Nanobody variants against a dinitrogenase iron-molybdenum cofactor biosynthesis domain

The target was a dinitrogenase iron-molybdenum cofactor biosynthesis domain-containing protein from the FCB group.

Target sequence: MKIAIPLVSGKLSSHFGHCDQFGIYEIEENKIVSTKMENPPGHEPGALPKWLKENSVTLVLAGGMGSRAQNLFESFGIHVSIGVPSWTPEEIVKAYLEDKLPIGDNICDH

Starting nanobody, numbered sequentially along the chain: EVQLLESGGGEVQPGGSLRLSCAASGFTVSLATMSWYRQAPGKQREWVSTISMGGRTYYAESVKGRFTISRDNAKNTLYLQMSSLRAEDTAVYYCAAGQRFWPAESFGKEELYDYWGQGTLVTVKP

Modelled complex:
Amino acid sequence: MKIAIPLVSGKLSSHFGHCDQFGIYEIEENKIVSTKMENPPGHEPGALPKWLKENSVTLVLAGGMGSRAQNLFESFGIHVSIGVPSWTPEEIVKAYLEDKLPIGDNICDH
Amino acid sequence: EVQLLESGGGEVQPGGSLRLSCAASGFTVSLATMSWYRQAPGKQREWVSTISMGGRTYYAESVKGRFTISRDNAKNTLYLQMSSLRAEDTAVYYCAAGQRFWPAESFGKEELYDYWGQGTLVTVKP
Repeated sequence: MKIAIPLVSGKLSSHFGHCDQFGIYEIEENKIVSTKMENPPGHEPGALPKWLKENSVTLVLAGGMGSRAQNLFESFGIHVSIGVPSWTPEEIVKAYLEDKLPIGDNICDH
Repeated sequence: EVQLLESGGGEVQPGGSLRLSCAASGFTVSLATMSWYRQAPGKQREWVSTISMGGRTYYAESVKGRFTISRDNAKNTLYLQMSSLRAEDTAVYYCAAGQRFWPAESFGKEELYDYWGQGTLVTVKP
């Protein structure tokens, strides 16, 4: 599976729309087997979920995301987990794999 | 539409085995926290076992070493292999799914789970 994490200044962006990169992590047998940093496409509607689908992403870990945006990602077959703390992506992925990632409220629910 | 459909319940002798299945639709089981709960007649529903999104497994103390939770991602199905069954295991068994990630200490909280199956009855004969 591949996990995407929106980043600003090397940490998870608390607001999904305000990220400068995505960390893309490939997981096999509960281990990270590949990592890459990618610049997202422009801000056209639907461009981001389409681009992540083309990168074979199945999961986005985000701080907050509005319900309309979450529904759009789900329509591309990309699950979104919200309430993720603004940590480094390596810290987030490690905690996720260990079932220790604390999950807070969606701060961008509209 | 999300649906969870349990099957595999029935009558079994003490010491016997059963495998329960929970076929899921409308979401991917490997992207959810998946749990088994059970409710014996006249008792509160209780947590039995969880498999996390990452595939780690967790068990109530009363079933450790006798029950095994697993999933088949290709069939989008959750399983509970039950062995060394006892009379106190008699209950309706429920499949539950939570689409948010929670840390392991929270897996026994019913409010985590957004979707529930209708249940399958397991009867261990006296």

All structures and binding outcomes described here were predicted by computer, and none was measured.

The first variant carried Arg100→Trp in the binder's CDR3, where arginine hydrogen-bonded to the backbone of target Gly104. The mutation was computed to be unfavorable, and the starting design remained the incumbent. No reliable binding geometry emerged. The rigid, bulky indole may have fitted poorly where a flexible side chain had been.

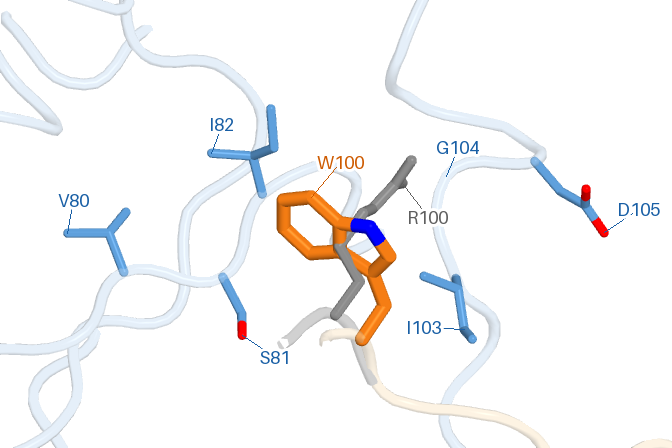
Arg100→Trp, with the old side chain in gray, the new one in orange and target residues, including Ser81, Ile82 and Gly104, in blue. In every panel, a dashed line is a polar contact in that particular model; the text counts only contacts that most of the models share.

In CDR2, Tyr58→Trp replaced a residue that both lay against target Asp99 and hydrogen-bonded to it. This variant came out behind in the prediction. Its placement was uncertain, but an indole probably could not present a donor to the carboxylate from the same position as the tyrosine hydroxyl.

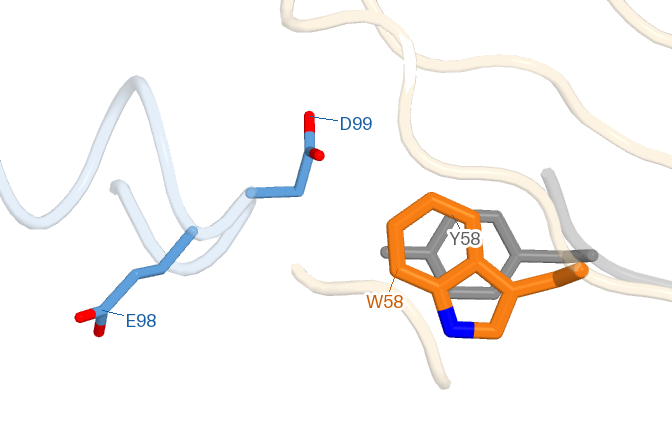
Tyr58→Trp beside target Glu98 and Asp99.

Tyr58→Lys offered the same target aspartate a positive charge in place of the phenol. The variant was expected to be a weaker binder, and it yielded no dependable complex. Together with the tryptophan result, this suggested that the geometry of tyrosine mattered more than aromaticity or complementary charge alone.

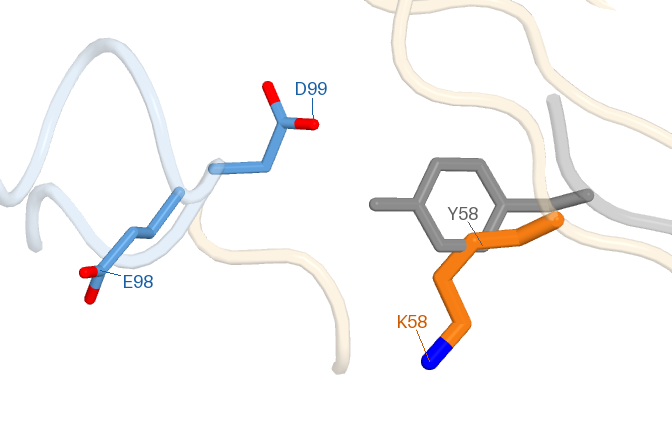
Tyr58→Lys beside target Glu98 and Asp99.

Arg56→Ser shortened a CDR2 side chain that hydrogen-bonded to the backbone of target Leu97 and rested against Glu98. The change was computed to be unfavorable. The new contacts could not be established, although serine was probably too short to reach either partner.

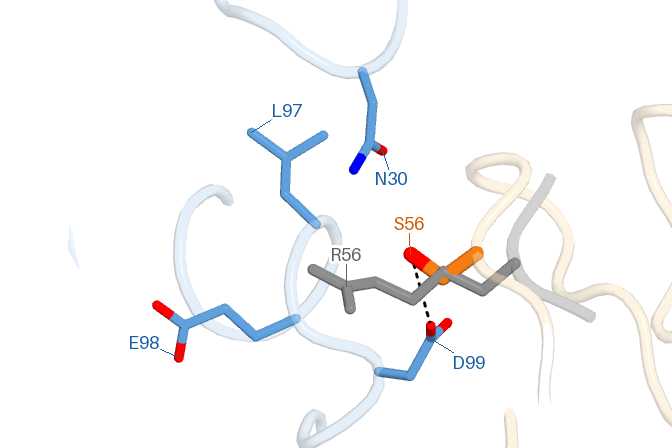
Arg56→Ser with target Leu97, Glu98 and Asp99.

Pro103→Ser altered a CDR3 residue that only grazed target Asp99 and Leu101. It came out behind the incumbent in the prediction, with no well-defined binding mode. Such light contacts hardly explained the loss; proline may instead have helped by restricting the shape of the loop.

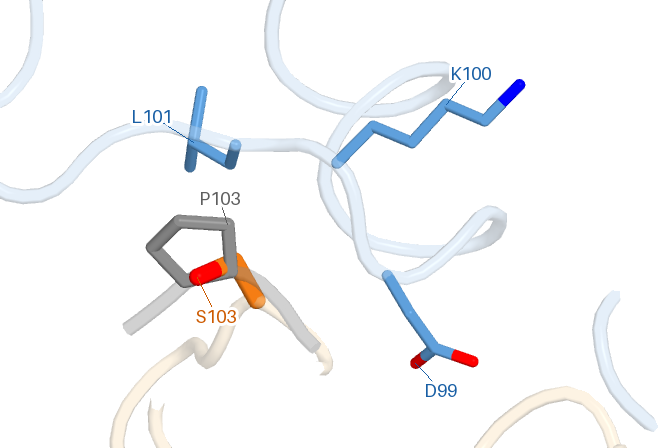
Pro103→Ser near target Asp99, Lys100 and Leu101.

Phe101→Tyr added a hydroxyl to a CDR3 ring seated against target Tyr96 and Leu101. The variant was expected to be a stronger binder and became the incumbent. The ring kept those neighbors, also met target Asp99 and Ile103, and hydrogen-bonded to the backbone of Lys100 and Leu101. Adding polar anchoring while preserving aromatic packing apparently outweighed the loss of the bond between binder Arg100 and target Gly104.

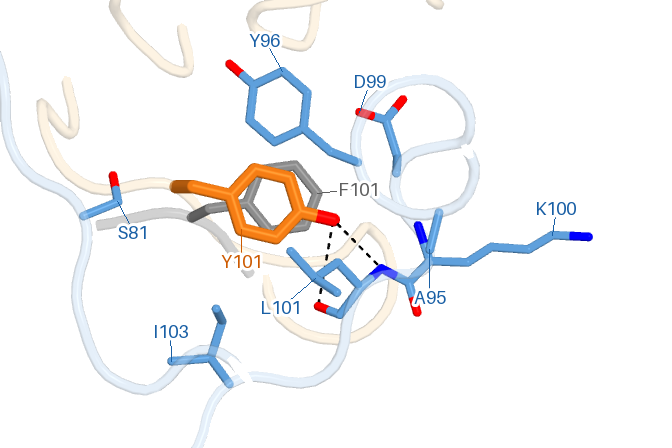
Phe101→Tyr among target Tyr96, Asp99, Lys100, Leu101 and Ile103.

On this background, Pro103→Tyr replaced the CDR3 proline, which now leaned on target Lys100. The mutation was computed to be strongly unfavorable, and the nanobody could not be placed with confidence. Losses with both a small and a large substitute were consistent with a need for proline's constrained backbone.

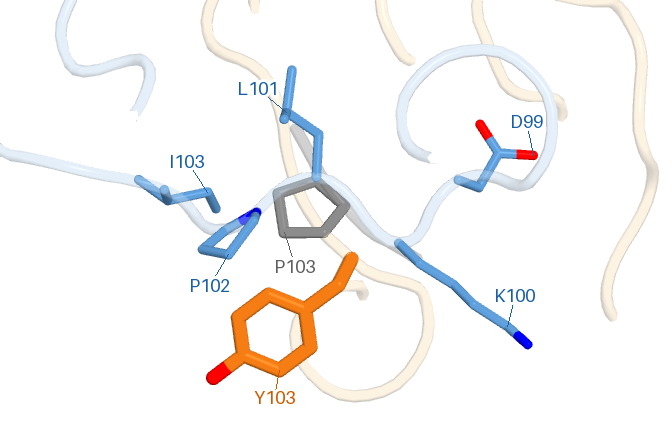
Pro103→Tyr near target Lys100, Leu101 and Ile103.

Ser52→Arg put a long, cationic side chain in CDR2, where serine hydrogen-bonded to target Asp99. The variant came out far behind in the prediction. No trustworthy arrangement was found, but a site suited to a short hydroxyl plausibly had no room for arginine.

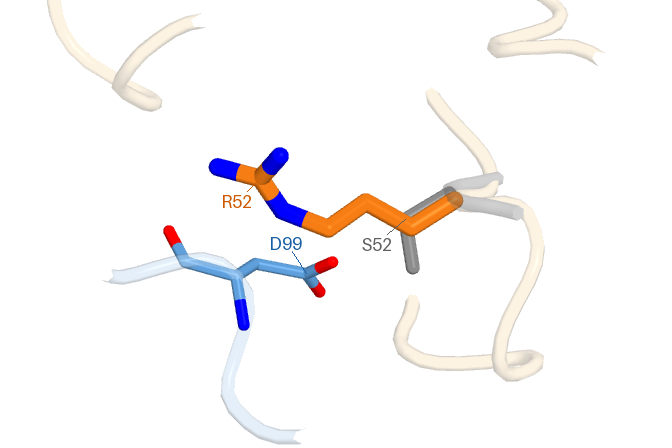
Ser52→Arg near target Asp99, with the variant superimposed on the incumbent's pose.

Met53→Ile introduced a branched side chain at a CDR2 position in marginal contact with target Tyr96. Predicted binding was essentially unchanged, and methionine was retained. Isoleucine touched Tyr96 just as lightly, which may explain the tolerance. Binder Trp102 lost its packing against target Ile103 at no evident cost.

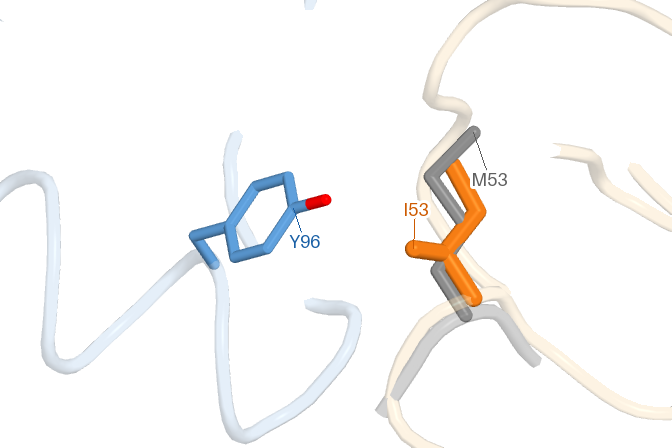
Met53→Ile beside target Tyr96.

Ser52→Lys exchanged the serine bonded to target Asp99 for a flexible amine. The result was expected to be a weaker binder, and its contacts remained unresolved. As with arginine, an opposite charge apparently could not substitute for a compact hydrogen-bond donor.

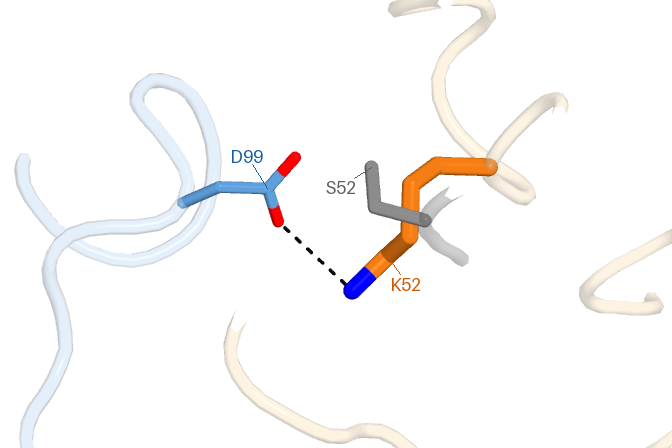
Ser52→Lys beside target Asp99.

Gly54→Thr gave a side chain to a CDR2 residue that merely brushed target Asn30. The mutation was computed to be favorable and was carried forward with Tyr101. Threonine hydrogen-bonded to target Asp99 and nestled against Tyr96 and Leu97, while its backbone bonded to Asn30. Its hydroxyl and methyl groups probably suited this partly polar, partly hydrophobic patch, although binder Phe107 lost contact with target Asp99.

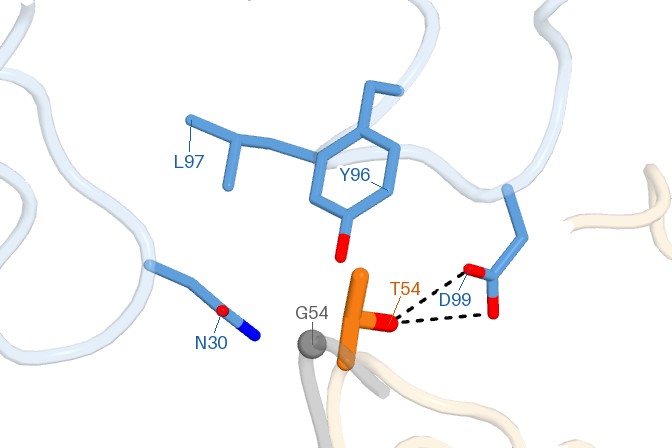
Gly54→Thr among target Asn30, Tyr96, Leu97 and Asp99.

Arg100→Tyr changed the CDR3 arginine, which by now lay against target Ile107. This variant came out far ahead in the prediction and became the incumbent. Tyrosine hydrogen-bonded to Gln70 in a target helix and covered Ser81 and Ile82 on a strand, while binder Met53 gained contact with target Leu59. The phenol seemed to bridge strand and helix in a way the larger tryptophan may not have managed, though that mutation was made on an earlier background.

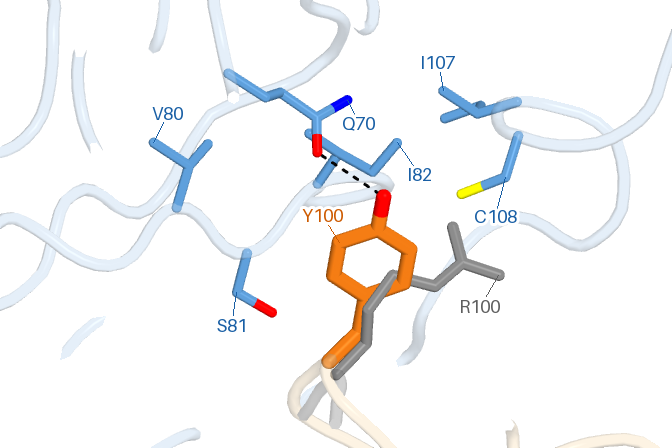
Arg100→Tyr with target Gln70, Ser81, Ile82 and Ile107.

Tyr100→Val substituted a small, branched residue for the ring contacting target Gln70, Ser81 and Ile82. The variant was expected to be a much weaker binder. Valine made no persistent contact, presumably for lack of reach. Binder Leu31 also lost its backbone hydrogen bond and packing with target His79, and binder Met53 parted from target Leu59.

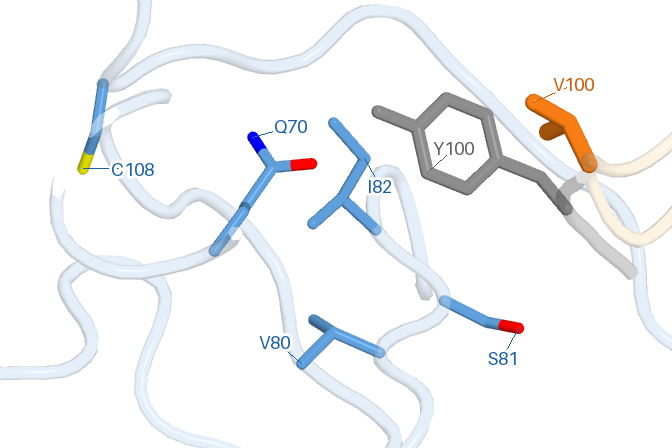
Tyr100→Val with target Gln70, Ser81 and Ile82.

Ala104→Asn modified a CDR3 residue whose backbone hydrogen-bonded to that of target Asp99. The variant came out about level in the prediction, so alanine stayed. The same bond persisted, and its independence from the side chain probably accounted for the neutral result.

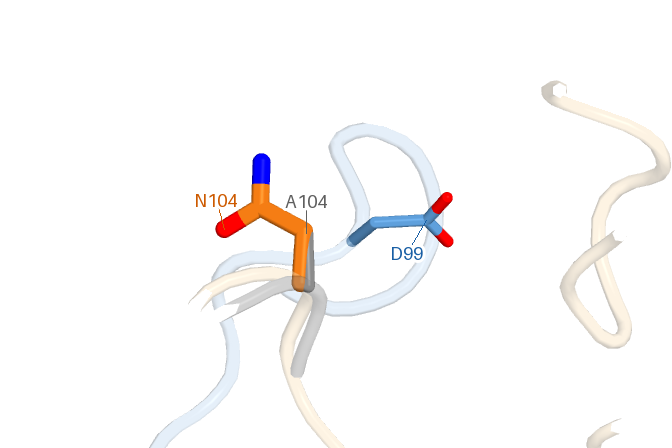
Ala104→Asn beside target Asp99.

Tyr100→Leu placed an aliphatic side chain where the phenol spanned target Gln70, Ser81 and Ile82. It was computed to be strongly unfavorable. Leucine only skimmed target Val80, Ser81 and Ile82 and had no way to bond to Gln70. The backbone bond from binder Leu31 to target His79 disappeared, as did the contact of binder Met53 with target Leu59. Hydrophobicity alone appeared insufficient.

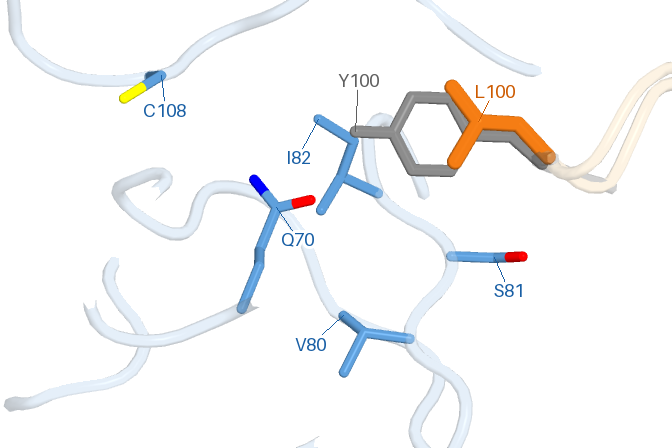
Tyr100→Leu with target Gln70, Val80, Ser81 and Ile82.

Tyr100→His exchanged the same tyrosine, with its bond to target Gln70 and its strand contacts, for a smaller polar ring. The variant came out far behind in the prediction. Histidine bonded to the backbone of target Val80 instead and did not reproduce the packing. The position seemed to require tyrosine's particular combination of length, flat surface and terminal hydroxyl.

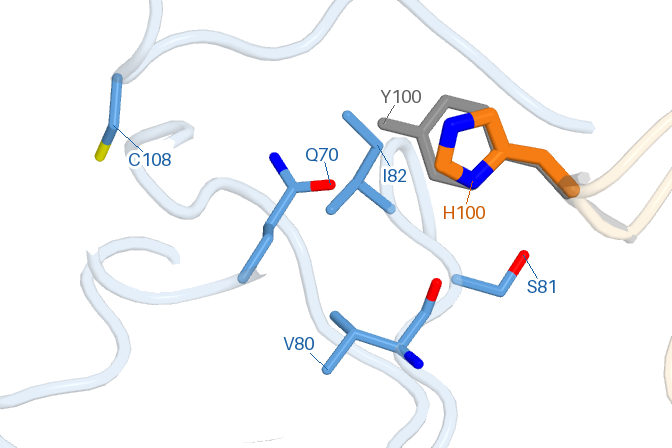
Tyr100→His with target Gln70, Val80, Ser81 and Ile82.

The best design overall carried Gly54→Thr + Arg100→Tyr + Phe101→Tyr. It was expected to be a much stronger binder than the starting nanobody, and its interface was modelled with confidence.

Final sequence: EVQLLESGGGEVQPGGSLRLSCAASGFTVSLATMSWYRQAPGKQREWVSTISMTGRTYYAESVKGRFTISRDNAKNTLYLQMSSLRAEDTAVYYCAAGQYYWPAESFGKEELYDYWGQGTLVTVKP

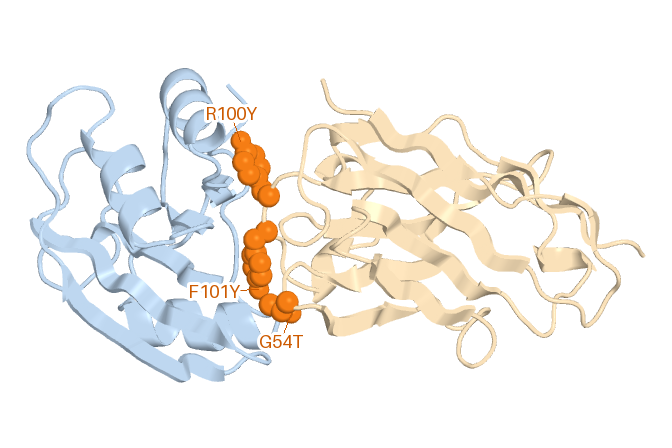
The final complex, with the target in pale blue, the binder in pale orange and the mutated side chains Thr54, Tyr100 and Tyr101 as orange spheres.

For this target, the predictions favored adjacent tyrosines in CDR3. Binder Tyr100 lay on target Ser81 and Ile82 while reaching Gln70, and binder Tyr101 combined packing around target Tyr96 and Leu101 with hydrogen bonds to the nearby backbone. In CDR2, they favored neutral hydroxyl donors around target Asp99, supplied by Ser52, Thr54 and Tyr58, with a long Arg56 reaching the backbone of target Leu97. Proline was preferred at binder position 103, whereas positions 53 and 104 tolerated isoleucine and asparagine, respectively.

The predictions argued against trading the hydroxyls at binder positions 52 and 58 for positive charges, despite the neighboring aspartate. They also disfavored tryptophan at 58, serine at 56, and aliphatic residues or differently sized rings at 100. Side chains that packed closely and placed a hydrogen-bonding group at a suitable distance generally fared best.